# Replacements in a nanobody designed against the immunity repressor

Target, the immunity repressor: MPQTYIKPTTTIEAYATYRLGRKVTVEEAATSLGLSRTQYWNRRTEEKIGADHVLRAAHYFGLNPVQALVEMGCIPLATLRECVAAWDAEWDAKD

Starting nanobody (numbered sequentially, not by an antibody scheme): DVQLVESGGGLVQPGGSLRLSCAASESISSFDYVAWYRQGPGEQRELVAVIESDGFTAYADSVKGRFTISRDNAKNMVYLLMSNLRPEDTAVYYCNRDPSSPWGQGTQVTVSS

Predicted starting complex, target first:
């Protein structure tokens, strides 16, 4: 199986705009990553925005980081469901 | 309905030039940015150039010095001037804002002798 946490399917500014219900600019997206505008675009053109950037942006904007990873396509939803099911089983077994 | 419609593609010889146009259904000054992407045969779509509302531009390394993105707010157009074209520039070219926005049909650029 190929790696499933790959490049996001959307941009940080678009995702944050959607979840916050307000316009998030490219400048804000760059700031959320600790990048200048030039550095942000260089990473975009080099396809180097990944899951670590999604997590950083989620923290900056106060968004749920797991939800962001899944919704931006870095982690398949099925993978998350498998993890939660495994944790539930372990937790129930401790009773 | 925000639509971006690509045009200006065609067949061109190596070393030639071509100007692509991106017509918007709304004022482009209301967009944070407009970008050109391209997709070659069997390849993933890649970001080629971007222009922000304040005039800032950025380019992929593969096209720097050869391509120029520009905009005309009065005509509601964004352009990609491609110079010194190479066979590897052969692709369908798209303009869009965010990649999650609907894609247009694109415009085919073919660089062939």
């Amino acid at each position: 199986m190929p790696q499933t946490y790959i490049k996001p399917t959307t941009t940080i500014e678009a995702y944050a705009t959607y979840r916050l219900g307000r316009k998030v600019t490219v400048e804000e997206a760059a700031t959320s990553l600790g990048l200048s505008r030039t550095q942000y675009w260089n990473r975009r053109t080099e396809e180097k925005i990944g899951a670590d950037h999604v997590l950083r942006a989620a923290h900056y904007f106060g968004l749920n980081p797991v939800q962001a990873l899944v919704e931006m396509g870095c982690i398949p939803l099925a993978t998350l469901r498998e993890c939660v099911a495994a944790w539930d089983a372990e937790w129930d077994a401790k009773d | 309905d925000v639509q971006l419609v690509e045009s200006g593609g065609g067949l061109v010889q190596p070393g030639g030039s071509l100007r692509l146009s991106c017509a918007a259904s709304e004022s482009i000054s209301s967009f944070d940015y407009v970008a050109w992407y391209r997709q070659g045969p069997g390849e993933q779509r890649e970001l080629v150039a971007v222009i922000e509302s304040d005039g800032f531009t950025a380019y992929a390394d593969s096209v720097k010095g050869r391509f120029t993105i520009s905009r005309d707010n009065a005509k509601n157009m964004v352009y990609l001037l491609m110079s010194n074209l190479r066979p590897e520039d052969t692709a369908v070219y798209y303009c869009n804002r965010d990649p999650s926005s609907p894609w247009g049909q694109g415009t085919q650029v073919t660089v062939s002798s």

All structures and effects on binding described here were computed by structure prediction, and none was measured experimentally.

## CDR2 and the surface around target Trp41

Candidate 1 carried A58Y, and its predicted affinity for the target rose. In CDR2, Ala58 had touched only target Trp41, whereas tyrosine lay against Thr38, Trp41 and Asn42 and hydrogen-bonded to Asn42 and Thr45. This wider coverage of the target helix apparently outweighed contacts lost by binder Tyr33 and Leu47. The candidate became the parent.

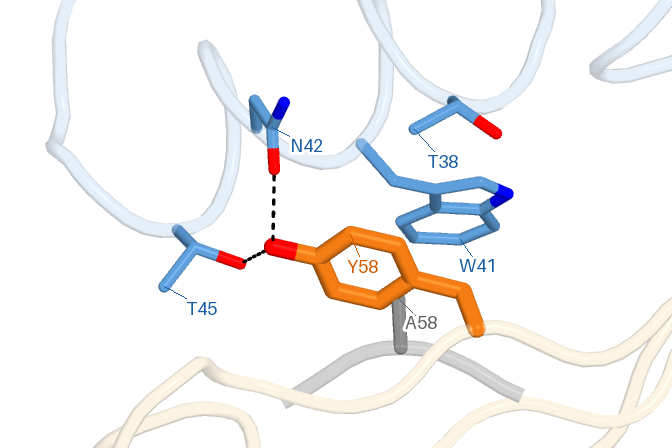
A58Y beside target Thr38, Trp41, Asn42 and Thr45, with the old side chain gray, the new one orange and target residues blue. Dashes in these pictures mark polar contacts in a single prediction; some don't hold up in repeat predictions, and the text doesn't count them.

Candidate 2, with the replacements F31L, V34I and S100P, roughly matched the parent in the predictions. Phe31 of CDR1 had only grazed target Lys23, and none of the new side chains held a steady contact. Binder Asp98 gained a salt bridge to target Lys23 but neared the like charge of Glu13, while binder Tyr58 lost its hydrogen bond to target Thr45. The parent was kept.

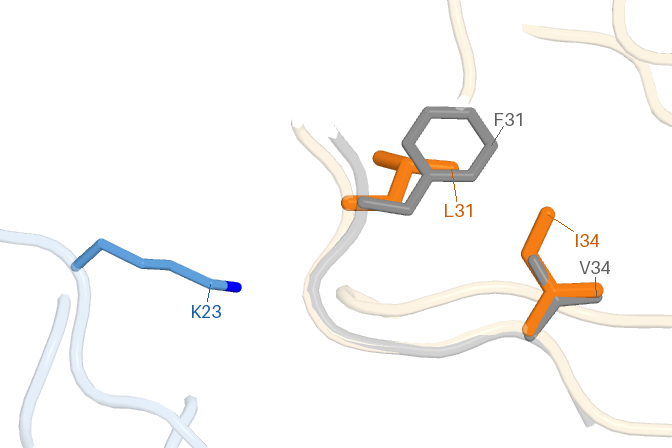
F31L and V34I, shown with target Lys23.

Incorporating F31I, E52V and F56Q in candidate 3 sharply reduced predicted affinity. In the parent, Glu52 had formed a salt bridge with target Arg37 and a hydrogen bond with Trp41, and binder Phe56 had rested against the same arginine. Losing these CDR2 interactions was a plausible cause, although the variant could not be placed reliably on the target.

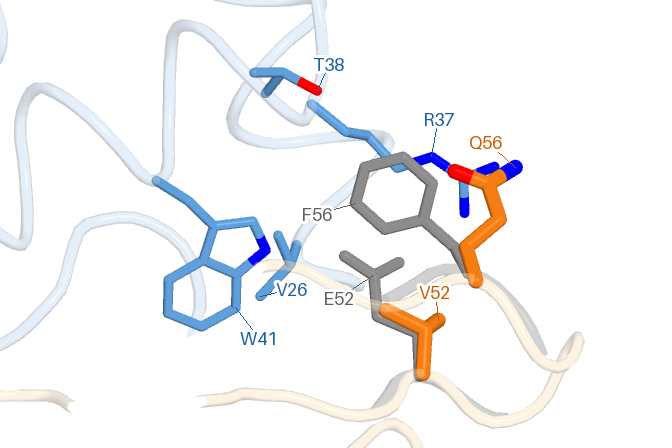
E52V and F56Q overlaid on the parent's pose, with target Val26, Arg37, Thr38 and Trp41.

Candidate 4, the D32Q, D54L and Y58V variant, was predicted to associate far less readily than the parent. No dependable complex emerged. The replacements removed Asp32, which had bonded to the backbone of target Val26, Asp54, which had paired with target Arg37, and the tyrosine at position 58. Their separate costs could not be resolved.

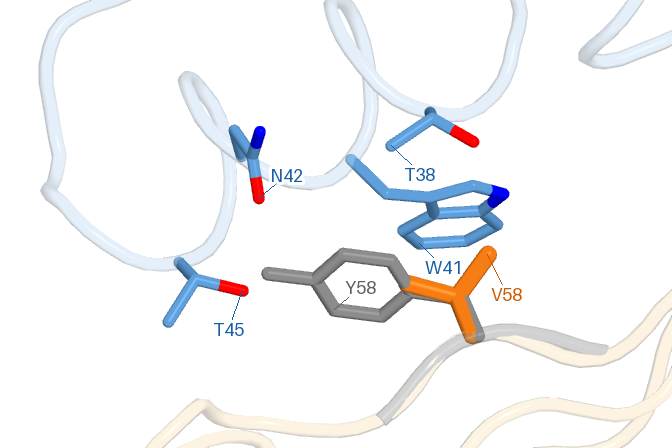
Y58V overlaid on the parent's pose, with target Thr38, Trp41, Asn42 and Thr45.

## CDR3 and the aromatic side chains of CDR1 and CDR2

With P99Y, candidate 5 was about level with the parent in modelled binding. Pro99 of CDR3 had brushed target Arg44, and the tyrosine found no stable partner, so its larger surface apparently went unused. Binder Arg97 also came near the like charge of target Lys23. The replacement was not adopted.

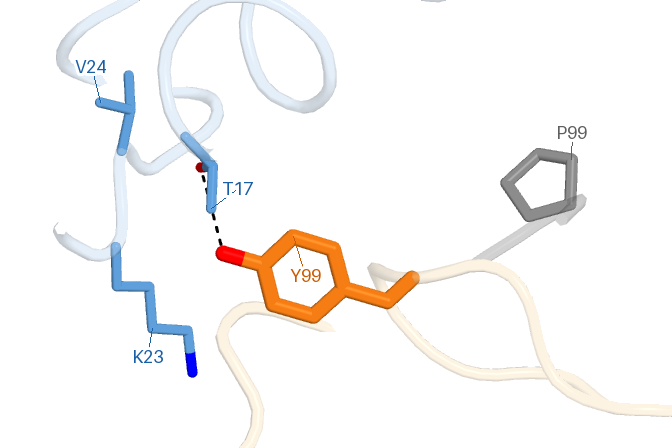
P99Y with target Thr17, Lys23 and Val24, the parent superposed on the new pose.

When the binder carried F56Y, in candidate 6, its predicted affinity fell. The ring still lay against target Arg37, and the tyrosine added hydrogen bonds to target Thr38, including its backbone. These contacts did not explain the decline, but they showed that extra hydrogen bonds need not improve a design.

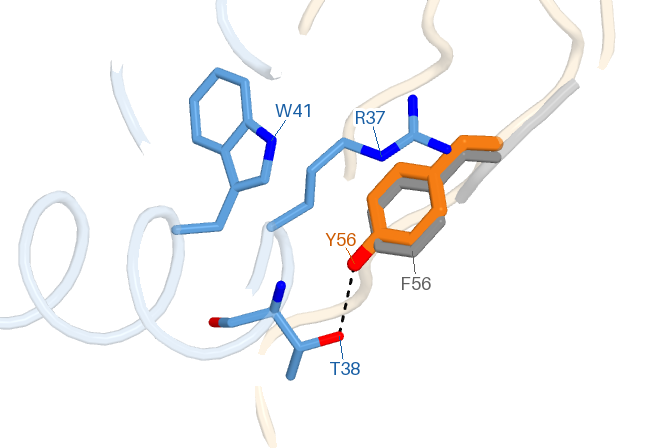
F56Y beside target Arg37, Thr38 and Trp41.

Candidate 7 had the single replacement Y33R and stood far below the parent in predicted binding. Tyr33 of CDR1 had nestled against target Val26 and Trp41 and hydrogen-bonded to Arg44, whereas the variant yielded no trustworthy pose. Arginine probably suited this site poorly because it removed a ring from a hydrophobic patch and brought positive charge toward target Arg44.

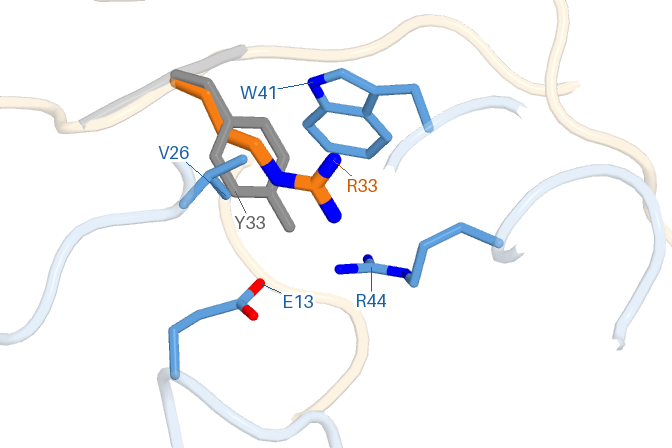
Y33R overlaid on the parent's pose, with target Glu13, Val26, Trp41 and Arg44.

Introducing T57I, Y58A and S100G in candidate 8 greatly lowered computed affinity. Ile57 made no lasting contact, Gly100 merely skimmed target Thr9 and Thr10, and Ala58 again reached only target Trp41. Binder Ser30 and Asp32 also lost their hydrogen bonds to target Lys23 and Val26, although Asp32 gained a salt bridge. Given candidate 1, the reversion at position 58 was the likeliest cause.

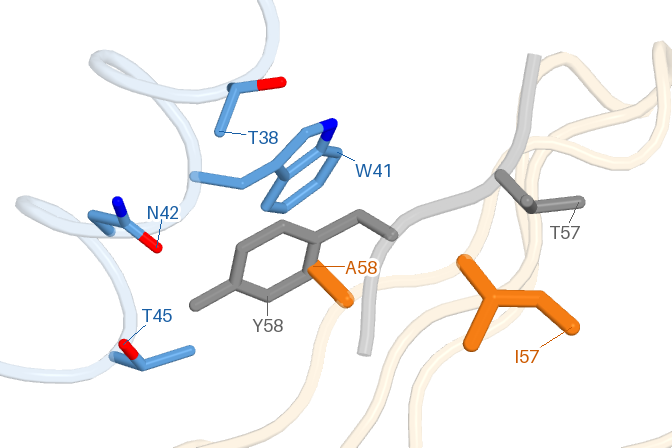
Y58A and T57I, shown with target Thr38, Trp41, Asn42 and Thr45.

The F31Y, Y58R and P99W variant, candidate 9, was expected to engage the target much less readily than the parent. Its placement was too uncertain for new contacts to be assigned. Because Phe31 and Pro99 had been marginal to the interface, suspicion fell on the loss of the Tyr58 ring, though the bulkier residues at the other positions may have contributed.

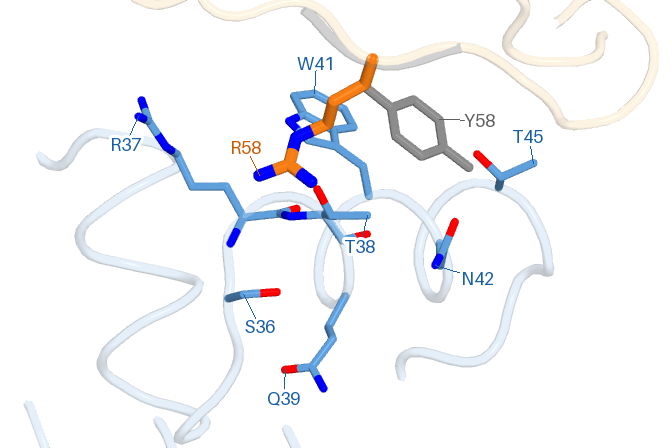
Y58R overlaid on the parent's pose, with target residues including Arg37, Thr38, Trp41, Asn42 and Thr45.

## The target's Lys23 loop and Arg37

The binder with D32A, candidate 10, underperformed the parent in predicted affinity. Asp32 had sat against target Thr25 and hydrogen-bonded to the Val26 backbone, whereas alanine made only glancing contact with target Lys23, Val24 and Val26. The backbone hydrogen bond from binder Ser30 to target Lys23 also disappeared, suggesting that the aspartate helped hold CDR1 against this loop.

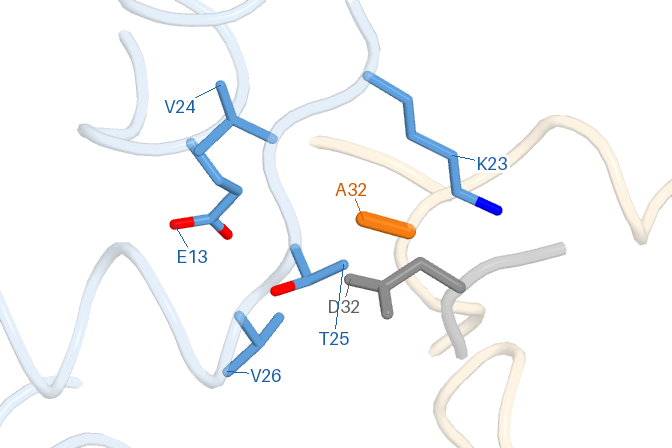
D32A with target Glu13, Lys23, Val24, Thr25 and Val26.

With E52M, Y58I and P99Q in candidate 11, predicted affinity fell steeply. Met52 touched target Val26, Arg37 and Trp41 but lacked the glutamate's salt bridge and hydrogen bond. Ile58 reached only target Trp41, and Gln99 had no steady partner. Nonpolar packing seemed a poor substitute for the polar contacts of CDR2, although no replacement was isolated.

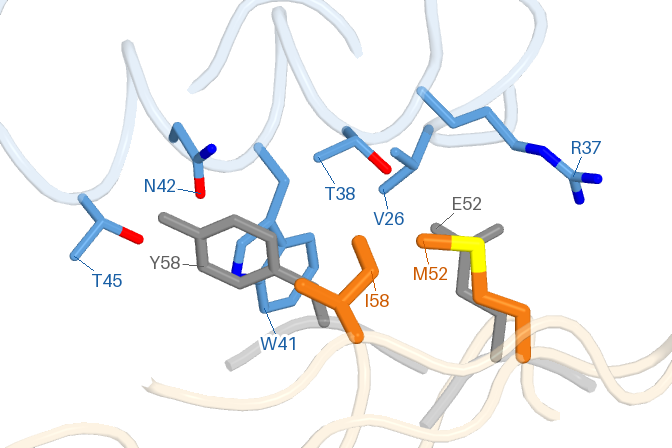
Y58I and E52M with target Val26, Arg37, Thr38, Trp41, Asn42 and Thr45.

Candidate 12, bearing F56M alone, ranked below the parent in modelled binding. Methionine leaned on target Arg37 as phenylalanine had, so the contacts offered no clear explanation. A flat, rigid ring may fit against arginine better than a flexible chain, though candidate 6 indicated that a ring alone was not sufficient.

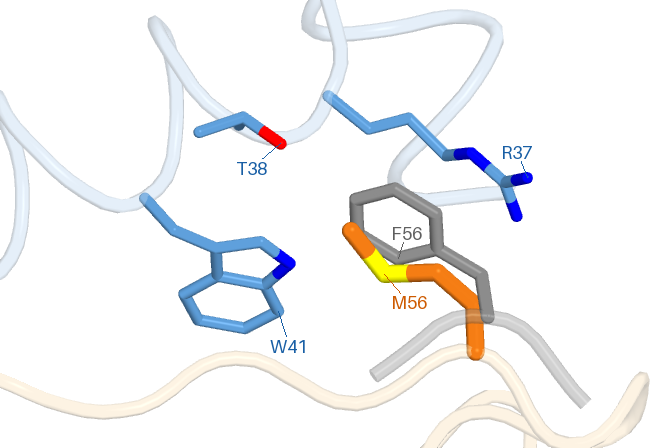
F56M beside target Arg37, Thr38 and Trp41.

Combining F56R, Y58F and P99I in candidate 13 strongly reduced predicted affinity. Arg56 put a positive charge beside target Arg37. Phe58 lay against target Trp41, Asn42 and Thr45 but, lacking a hydroxyl, made no hydrogen bonds. Repulsion and lost bonding could both have mattered, and the new contacts of Ile99 with target Thr10 and Thr11 evidently did not compensate.

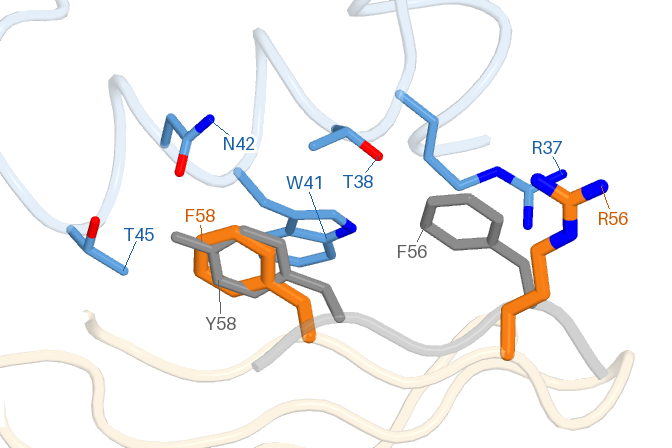
Y58F and F56R with target Arg37, Thr38, Trp41, Asn42 and Thr45.

## Binder positions 99 and 58 and the helices facing them

Candidate 14, the F31L, P99Y and S101A variant, was predicted to associate more readily than the parent. Leu31 still only grazed target Lys23, and Ala101, like the serine, made no steady contact. Tyr99, however, now settled against target Glu13, Ala14 and Lys23 and hydrogen-bonded to Thr17, while binder Asp98 formed a salt bridge with target Lys23.

Since P99Y alone had changed little, the gain belonged to the combination, perhaps because the accompanying replacements let CDR3 present its ring differently. This candidate became the parent, with A58Y retained.

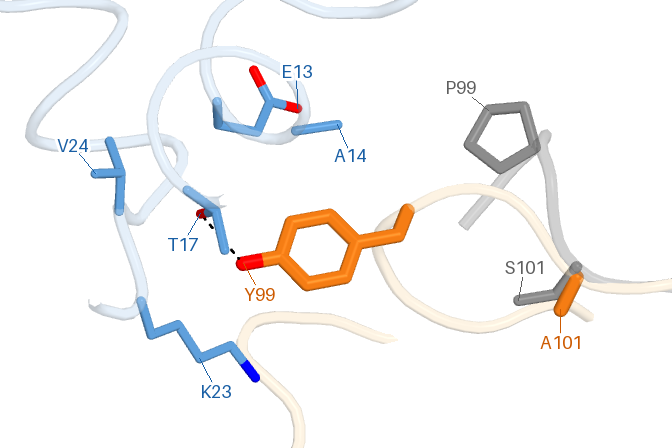
P99Y and S101A with target Glu13, Ala14, Thr17, Lys23 and Val24, the earlier binder superposed on the new pose.

When the new parent received S30T, D54G and Y58G, giving candidate 15, its expected affinity dropped sharply. No reliable pose was obtained. Ser30 had bonded to target Lys23 through its backbone, which threonine could in principle also do. The glycines seemed more disruptive, since they removed a salt bridge to target Arg37 and the whole Tyr58 side chain, and may have loosened CDR2.

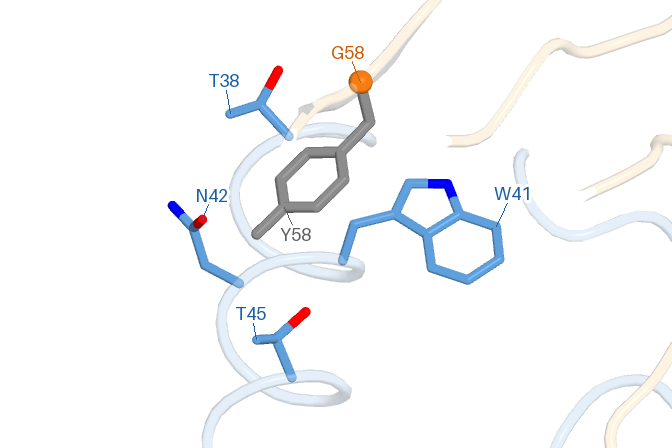
Y58G overlaid on the parent's pose, with target Thr38, Trp41, Asn42 and Thr45.

The set E52T, Y58P and Y99S left candidate 16 far behind the parent in predicted binding. Thr52 touched target Arg37 without a salt bridge, Pro58 met target Trp41 and Thr45 without hydrogen bonds, and Ser99 bonded to target Thr11, away from the tyrosine's site. The pose shifted and binder Ser30 and Asp32 lost their contacts, consistent with several anchors weakening at once.

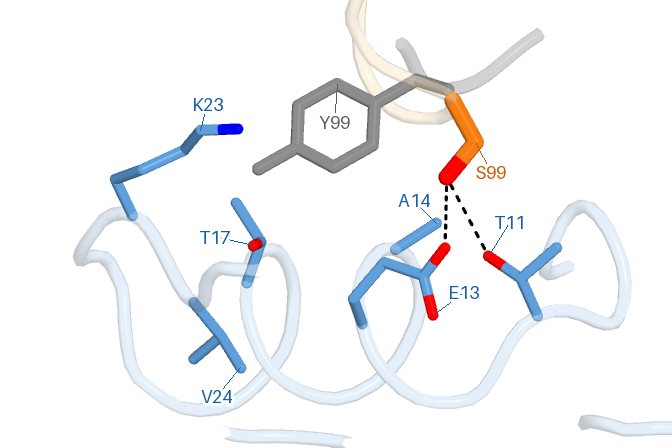
Y99S with target Thr11, Glu13, Ala14, Thr17, Lys23 and Val24.

Incorporating Y58A, Y99P and A101S in candidate 17 greatly reduced computed affinity. These reversions left Leu31 as the only difference from the starting design. Ala58 contacted only target Trp41, Pro99 moved to target Thr11, and the pose shifted, breaking the hydrogen bonds of binder Ser30 and Asp32. Leu31 alone was evidently unable to sustain the gains.

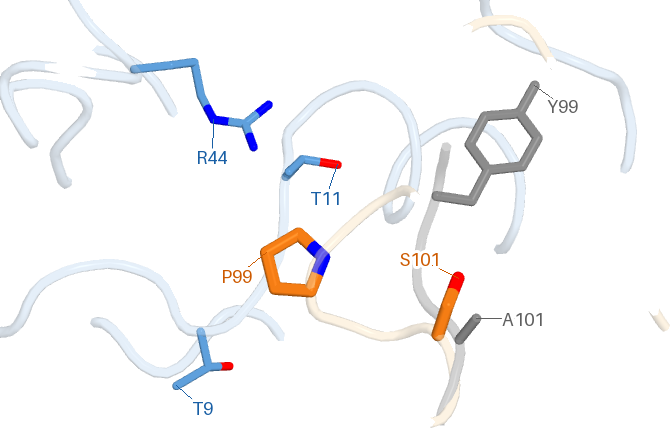
Y99P and A101S with target Thr9, Thr11 and Arg44, the parent superposed on the new pose.

With L31D, V50I and Y99G, candidate 18 was predicted to bind less well than the parent. Ile50 preserved the valine's contact with target Trp41, but binder Leu47 lost its own. Neither Asp31 nor Gly99 engaged the target steadily, and the Ser30 hydrogen bond vanished. Removal of the Tyr99 ring was a reasonable explanation, though it was not tested separately.

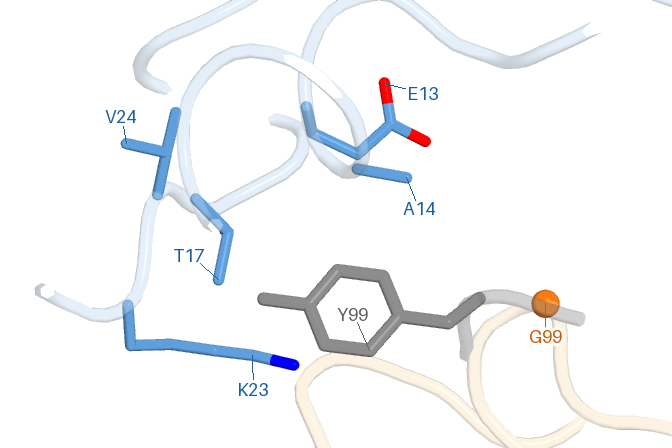
Y99G with target Glu13, Ala14, Thr17, Lys23 and Val24.

## The interface as a whole

The best design was candidate 14, which carried F31L, A58Y, P99Y and S101A. Its predicted binding was far better than that of the starting nanobody, and its interface was modelled with moderate confidence.

Final sequence: DVQLVESGGGLVQPGGSLRLSCAASESISSLDYVAWYRQGPGEQRELVAVIESDGFTYYADSVKGRFTISRDNAKNMVYLLMSNLRPEDTAVYYCNRDYSAPWGQGTQVTVSS

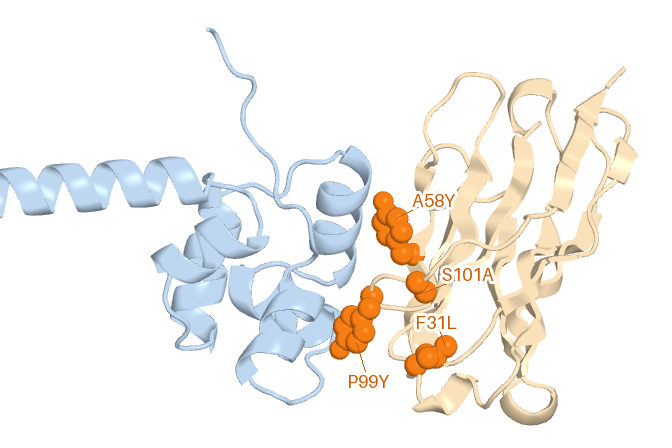
The final complex, with the target pale blue, the binder pale orange and side chains that differ from the start as orange spheres.

The predictions favored a binder that surrounded target Trp41 with Tyr33, Leu47, Val50 and Tyr58. Tyrosine at positions 33 and 58 supplied both packing and hydrogen bonds, and each was supported by a single replacement. Beside target Arg37, phenylalanine was preferred at binder position 56, as were acidic residues at 52 and 54, although the acids were only altered in combinations.

Around target Lys23, the predictions favored binder Asp32 for its hydrogen bond to the target backbone, and Tyr99 reaching target Ala14 and Thr17, an arrangement seen only in the company of Leu31 and Ala101.

They disfavored arginine at binder position 33, alanine at 32, and tyrosine or methionine at 56, as well as combinations that removed the acids facing target Arg37 or placed a positive charge there. Every candidate that gave up Tyr58 was predicted to bind far worse, although each also carried other replacements.